Researcher: The target is a chitinase, a chitin-cleaving enzyme, from Actinomycetes, possibly just one domain of it. Its sequence is: ADALAAAYGKVVDAYRLTKVDFDVEGGALPNTAANTRRAQAIAKLQRQHPGLDVSFTLPVMPEGLTQDGVTLLSDAKANGVKVDTVNVMAMDYGPAYSGDMGTCAEQAATATQAQVKSVFGLSDSAAWKAVAVTPVIGVNDVATEVFKVEDATRLVAFAKSKGLAWLSMWSAARDRQCPGGAKGSADATCSSIVQGDAAFSKAFDTLE

The starting binder is a nanobody, and numbering runs sequentially along each chain: EVQLVESGGGLVQAGGSLRLSCVASGIKVSDAYLAWYRQPPGNERDWVATIGITLIKDADSVKGRFTVSRDNAKNTLYLQMNSLEPEDTATYYCWDHFYKIWGQGTLVTVSS

Structure prediction before any mutation:
């Protein structure tokens, strides 16, 4: 834990960071020993850097965080981490979830808010302010998952209404129409849907 | 290490039933998002059914005939397959959504 805290501290000091995010997914998520070690290092880092905001980026389903995700947050609390934001990856739900991606994002945020409220003992309002949402814009890796520009507009309205911490997208590099127009598969450099340049960024910018 | 091991495949006559098992280690099936997929000979893997925390959903092609379930005490995922058709012939795979892990598969052959 001490070596890990020192490594984190070097990065925070080198870049004068006021916020750090820890993205935990896949096989890393259920690794309780590693998660506890990380939490202990973060707690030490926060004592050394008062006011440092800490967020976790975690996978989510429309019904909320997995139990491993909830356990990770509970463990972080038990080890003295001040968790400022839980950012959920509102993406990659698989074929069982073939519905509207905008609705799925709202459901995921709502379910995560309830989980965050319970884990950290927050008010409804404070729990909303602790939730952030990150969709994959356009066609996702699961080809039936398409996050449209109108979904972004709706998500922004939802975020304003609830007082979410923030919104982000995967990714700005994809926020444009592909050469040749719409297509049925994800692309690293475009959204694979019909859209104007930076349409998602323009929509998300209205949240401020 | 997370592992998924399928069993229960075999030869069965059309109209018959078969129950597949997927024993998990390194995860708790009670907390997992698990699915069955199948790969017909010469084709790509097709989704069959998913069981999550509260969600159970089947592909339309198997609706009403296949039932996914789990036994938390045995840490095992099941697929009950009824009213089998020759088109159900495939290698059946267990899949963990979050770990992105496949089992090795179990072959089901449905004879006419």
């Amino acid at each position: 834990a001490d070596a890990l805290a020192a490594a984190y501290g070097k990065v925070v000091d080198a870049y004068r960071l006021t916020k750090v995010d820890f993205d935990v997914e896949g096989g890393a998520l259920p690794n309780t020993a590693a998660n506890t070690r990380r939490a202990q290092a973060i707690a030490k880092l926060q004592r050394q850097h008062p006011g440092l905001d800490v967020s976790f980026t975690l996978p989510v389903m429309p019904e909320g965080l997995t139990q491993d995700g909830v356990t990770l947050l509970s463990d972080a609390k038990a080890n003295g981490v001040k968790v400022d934001t839980v950012n959920v990856m509102a993406m990659d739900y698989g074929p069982a979830y073939s519905g509207d991606m905008g609705t799925c994002a709202e459901q995921a945020a709502t379910a995560t808010q309830a989980q965050v409220k319970s884990v950290f003992g927050l008010s409804d309002s404070a729990a909303w302010k602790a939730v952030a949402v990150t969709p994959v814009i356009g066609v996702n890796d699961v080809a039936t998952e398409v996050f449209k520009v109108e979904d972004a507009t709706r998500l922004v309205a939802f975020a304003k209404s609830k007082g979410l911490a923030w919104l982000s997208m995967w990714s700005a590099a994809r926020d444009r129409q592909c050469p040749g127009g719409a297509k049925g598969s994800a692309d690293a450099t475009c959204s694979s849907i019909v859209q104007g340049d930076a349409a998602f960024s323009k929509a998300f910018d209205t949240l401020e | 290490e997370v592992q998924l091991v399928e069993s229960g495949g075999g030869l069965v006559q059309a109209g018959g039933s078969l129950r597949l098992s997927c024993v998990a280690s390194g995860i708790k099936v009670s907390d997992a998002y698990l699915a069955w997929y199948r790969q017909p000979p010469g084709n790509e893997r097709d989704w069959v059914a998913t069981i999550g925390i509260t969600l159970i959903k089947d592909a339309d092609s198997v609706k009403g005939r296949f039932t996914v379930s789990r036994d938390n005490a045995k840490n095992t995922l099941y697929l009950q397959m009824n009213s089998l058709e020759p088109e159900d012939t495939a290698t059946y795979y267990c899949w963990d959504h979050f770990y992105k892990i496949w089992g090795q598969g179990t072959l089901v052959t449905v004879s006419s």

Where does it sit?

Modeller: Mostly on target loops, around G26 to P30, M61 to T66 and D92 to Y97, with P59 on a strand and Q67 and D68 in a helix. All structures and binding changes here are computed predictions, not measurements.

Researcher: The first step is Y33K in CDR1. Binder Y33 rests on target M61 and hydrogen-bonds to E63. Is the variant predicted to retain less affinity than the start?

Modeller: Yes, far less, with no reliable pose. Lysine might seem a natural partner for E63, but it probably cannot replace a flat ring against methionine. We keep the start.

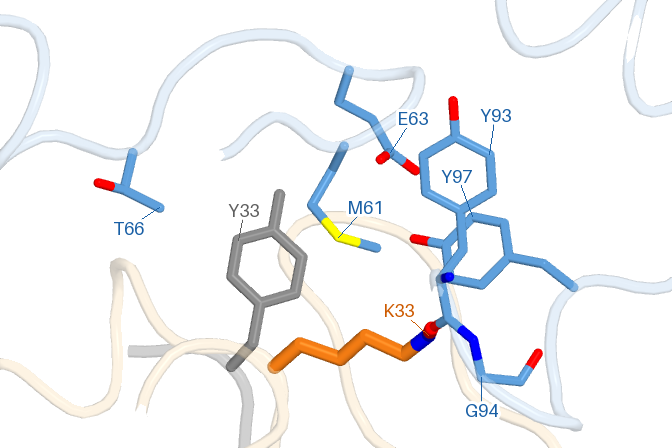
Y33K near target M61 and E63, with the old side chain gray, the new one orange and target residues blue. In every panel, a dashed line is a polar contact in that particular model; the text follows the consensus of the predictions, so the two can differ.

Researcher: Next is Y33W+F98V, at that same tyrosine and at CDR3's F98, which touches target P59, M61 and T66. Would the model call this a step backward?

Modeller: No, a step forward, making it the current lead. W33 spreads across target M61, E63, T66 and Y97, hydrogen-bonding to the last, while V98 keeps P59 and T66. A broader ring or a less crowded CDR3 could be responsible; the pair doesn't tell us which.

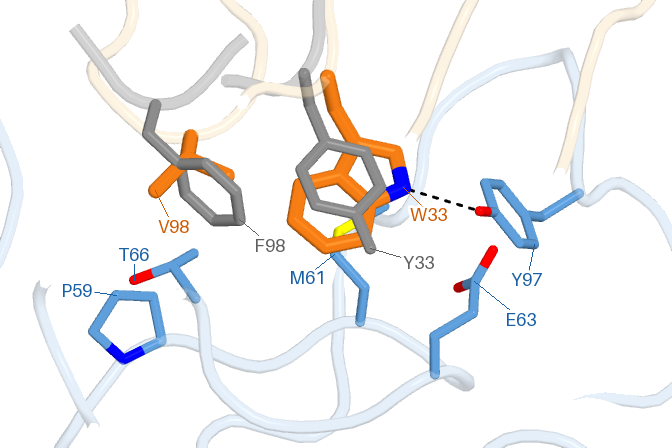
Y33W+F98V with target P59, M61, E63, T66 and Y97.

Researcher: Binder G26 in CDR1 grazes target P30. Binder Y99 in CDR3 lies against target G26, L29 and P30 and hydrogen-bonds to D68. Does G26E+Y99D weaken or strengthen the predicted grip?

Modeller: It weakens it greatly, leaving no dependable pose, and is dropped. Both mutations bring negative charge toward a largely nonpolar patch, and target D68 may repel the aspartate. Either could be at fault.

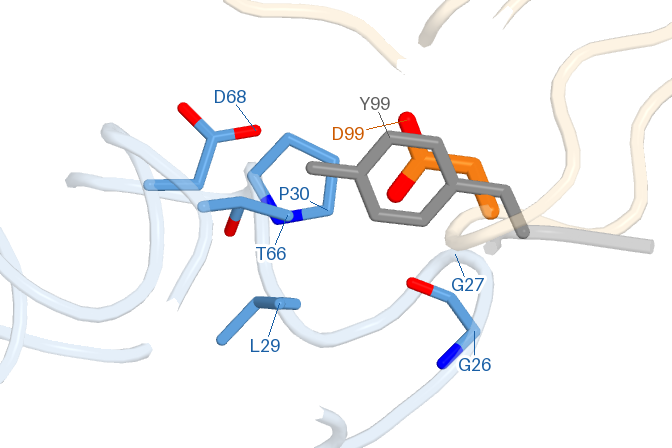
Y99D with target G26, L29, P30 and D68.

Researcher: L55M+Y99F changes that tyrosine again, along with CDR2's L55, which touches target Y97. Is less affinity expected than for the current lead?

Modeller: Yes, much less. M55 still meets target Y97, and F99 touches G26, G27 and P30 without the D68 bond. Binder T54 also loses its hydrogen bond to target E63, and V98 leaves P59. These conservative swaps may shift the wider interface, though neither can be singled out.

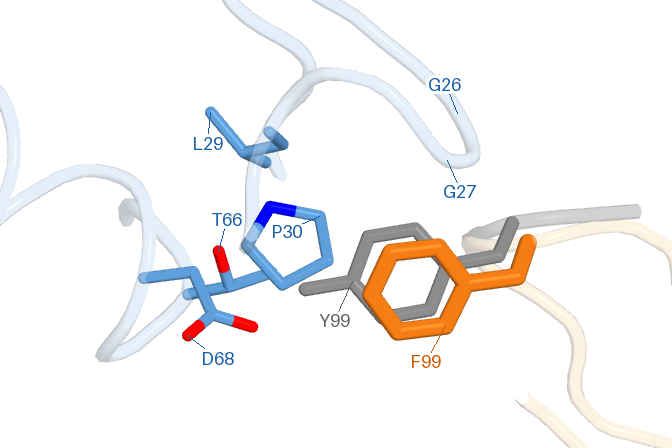
Y99F with target G26, G27, P30 and D68.

Researcher: W33Y+H97K removes the tryptophan spanning target M61, E63, T66 and Y97. It also replaces CDR3's H97, which touches target M61 and Y93 and bonds to the backbone of D92, Y93 and G94. Is that a predicted step backward?

Modeller: Yes, binding worsens in the model, so the lead stands. Y33 covers M61 and E63, bonding to the latter. K97 keeps the packing but, of the backbone bonds, only D92. A long, charged side chain may suit that loop poorly, though the mutations aren't separated here.

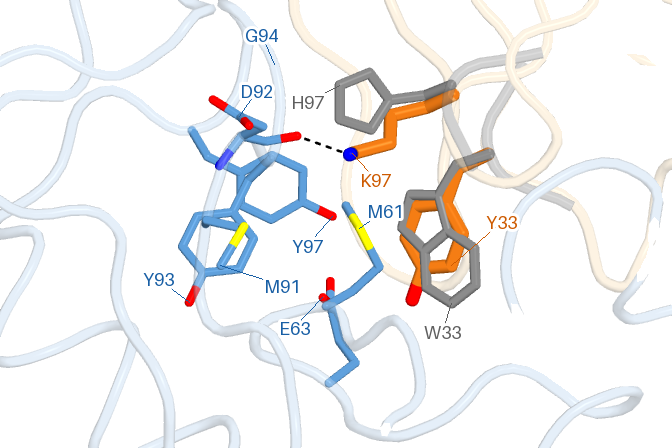
W33Y+H97K with target M61, E63, D92, Y93, G94 and Y97.

Researcher: What does L55W alone do to the modelled grip, given that the leucine leans on target Y97?

Modeller: It weakens it. W55 touches target A96 and Y97 and bonds to E63, but binder W33 loses its packing on Y97, and T54 its bond to E63. The big ring seems to gain contacts at its neighbours' expense. Leucine stays.

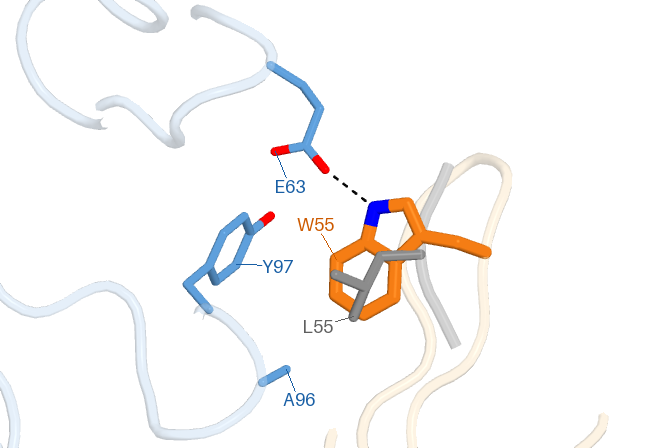
L55W with target E63, A96 and Y97.

Researcher: W33K+K100N replaces the tryptophan over target M61, E63, T66 and Y97, plus a CDR3 lysine that just brushes target D92. Does this variant retain less predicted affinity?

Modeller: Yes, far less, and it has no trustworthy pose, so it is set aside. The earlier result with lysine at 33 makes the missing ring the likely cause, although K100N may contribute.

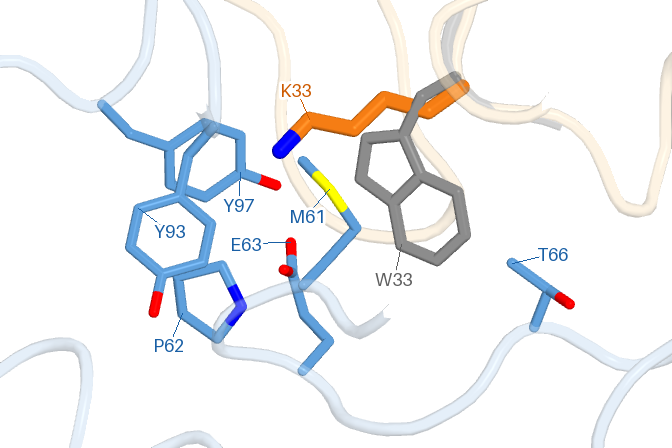
W33K, overlaid on the earlier design's pose, with target M61, E63, T66 and Y97.

Researcher: Binder T50 in CDR2 sits against target A96. Would T50L set the design back in the prediction?

Modeller: No, it is more like standing still. L50 reaches target Y97 as well as A96, and binder L55 and K57 add contacts with A96. The position appears to have room for leucine, yet the extra contacts bring no gain. The lead keeps threonine.

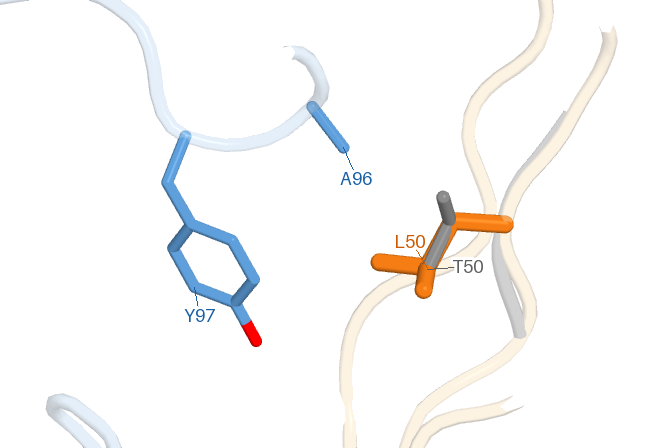
T50L with target A96 and Y97.

Researcher: Now H97N. The histidine lies against target M61 and Y93 and bonds to the backbone from D92 to G94. Is the computed grip weaker or stronger?

Modeller: Stronger, and this becomes the current lead. N97 keeps only the backbone bond to target Y93, while binder K100 gains one to the backbone of D92. A compact, neutral polar side chain may let CDR3 settle more comfortably against this loop.

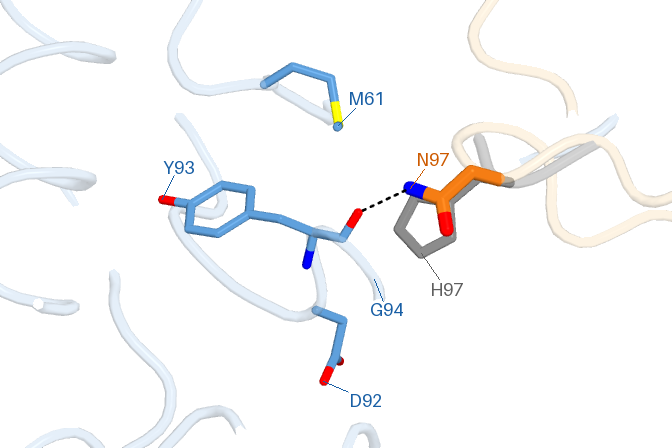
H97N with target M61, D92, Y93 and G94.

Researcher: G26P replaces the binder glycine that only skims target P30. Should we expect less affinity?

Modeller: Yes, it is predicted to retain less. The proline makes no lasting target contact, though binder V2 now meets P30. Contacts explain little here; proline may restrict a backbone shape that CDR1 needs. Glycine stays.

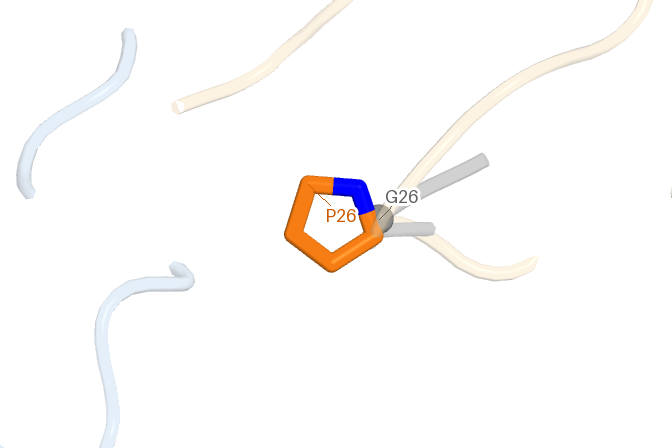
G26P in the binder, with no target residue close enough to draw.

Researcher: V98F restores the original phenylalanine where valine now sits on target P59, M61 and T66. Would that be a modelled step backward?

Modeller: Yes, a large one, so valine remains. F98 touches target L29, P59 and T66 but misses M61. Hydrogen bonds vanish from binder T54 to target E63, Y99 to T66, and K100 to D92. The ring is probably too bulky, which suggests F98V helped in the earlier pair.

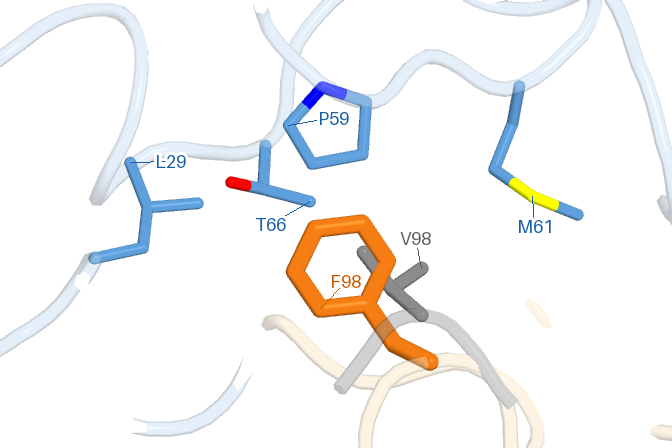
V98F with target L29, P59, M61 and T66.

Researcher: Binder Y99 now touches target G26, L29, P30 and D68, with hydrogen bonds to T66 and D68. Does Y99I loosen or tighten the predicted grip?

Modeller: It tightens it, giving a new current lead. I99 touches just target G26 and L29, and binder V2 picks up P30. So the tyrosine's hydrogen bonds are dispensable. A smaller, branched hydrophobic side chain may simply fit this patch better.

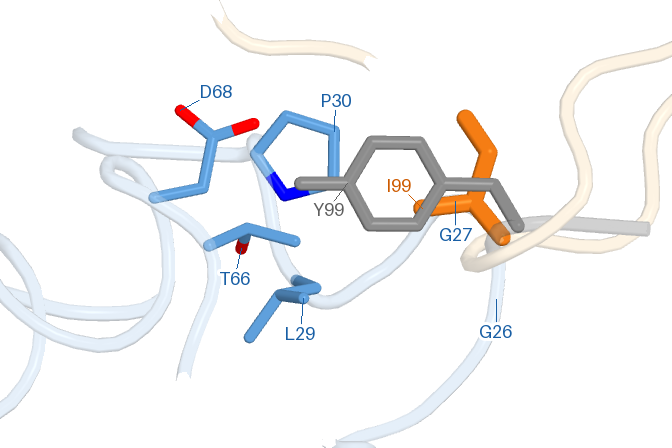
Y99I with target G26, L29, P30, T66 and D68.

Researcher: Take W33Y by itself. The tryptophan still covers target M61, E63, T66 and Y97 and bonds to that tyrosine. Is the variant expected to hold less affinity?

Modeller: No, about the same, and the lead keeps W33. Y33 covers M61, E63 and T66 without reaching target Y97. Either aromatic ring seems sufficient. That points toward H97K as the cost in W33Y+H97K, although the surrounding design has since changed.

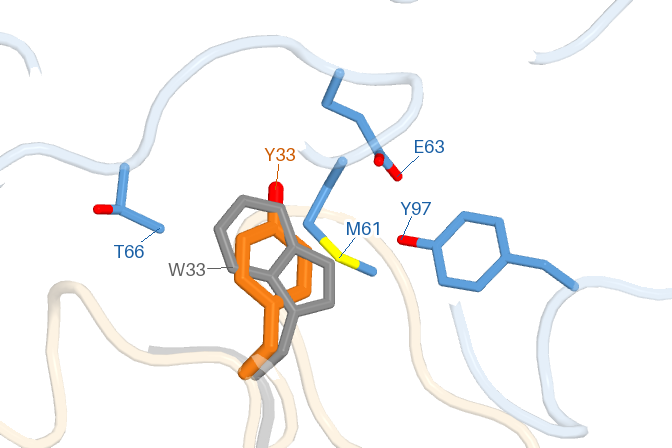
W33Y with target M61, E63, T66 and Y97.

Researcher: Binder D31 in CDR1 rests against target Q67. Does the prediction make D31M a step backward?

Modeller: Yes, modelled binding worsens, and aspartate stays. M31 touches the same glutamine, so the contacts don't account for the loss. A polar side chain may be more at home beside that amide.

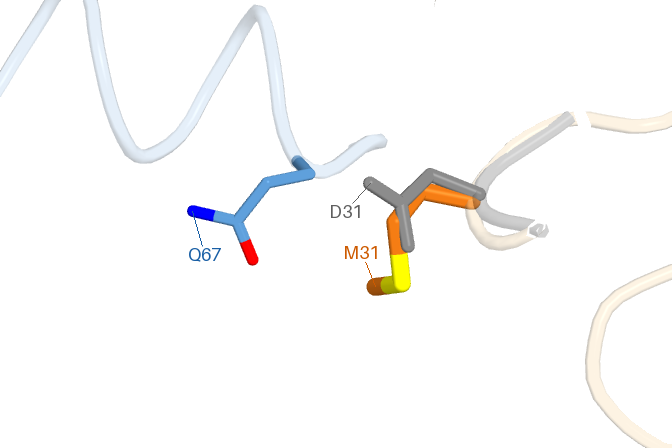
D31M with target Q67.

Researcher: Binder K57 in CDR2 lies against target A96. Does K57W weaken or strengthen the computed grip?

Modeller: It weakens it sharply. W57 touches target A96 and Y97, and binder Y37 reaches P95, but L55 loses its contact with Y97. As at 55, tryptophan may crowd out a useful neighbour; losing the charge could matter too. Lysine stays.

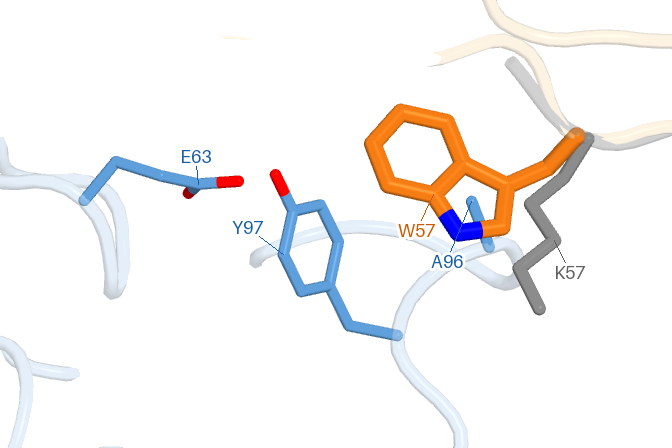
K57W with target E63, A96 and Y97.

Researcher: Which design is best overall?

Modeller: The one carrying Y33W+H97N+F98V+Y99I. It has a confidently modelled interface and is predicted to bind far better than the start. Its sequence is: EVQLVESGGGLVQAGGSLRLSCVASGIKVSDAWLAWYRQPPGNERDWVATIGITLIKDADSVKGRFTVSRDNAKNTLYLQMNSLEPEDTATYYCWDNVIKIWGQGTLVTVSS

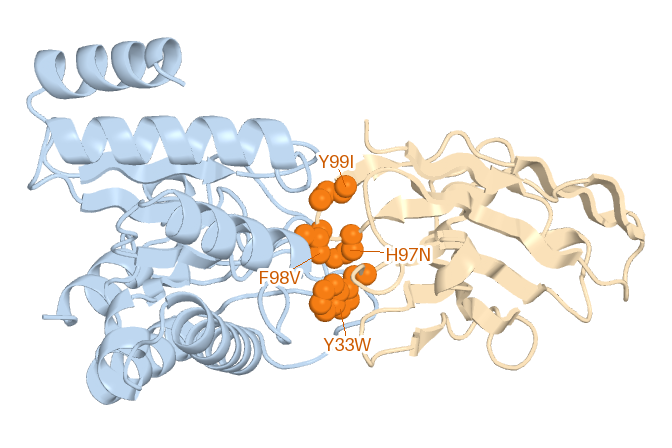
The final complex, with the target pale blue, the binder pale orange and side chains that differ from the start as orange spheres.

Researcher: What does this target want from a binder?

Modeller: The predictions favor an aromatic ring at binder position 33, tryptophan or tyrosine, over target M61, E63 and T66. In CDR3 they favor compact side chains: polar N97 at the backbone of target Y93, hydrophobic V98 on P59, M61 and T66, and hydrophobic I99 on G26 and L29, with K100 bonding to the D92 backbone.

Around that core, binder W47, T50, L55 and K57 cover target P95 to Y97, binder V2 and I27 meet P30, and D31 meets Q67. The predictions argue against lysine at 33, phenylalanine at 98, tryptophan at 55 or 57, proline at 26 and methionine at 31. Acids at 26 and 99 also fare poorly, though only tried together. On this surface, a comfortable fit appears to matter more than added contacts.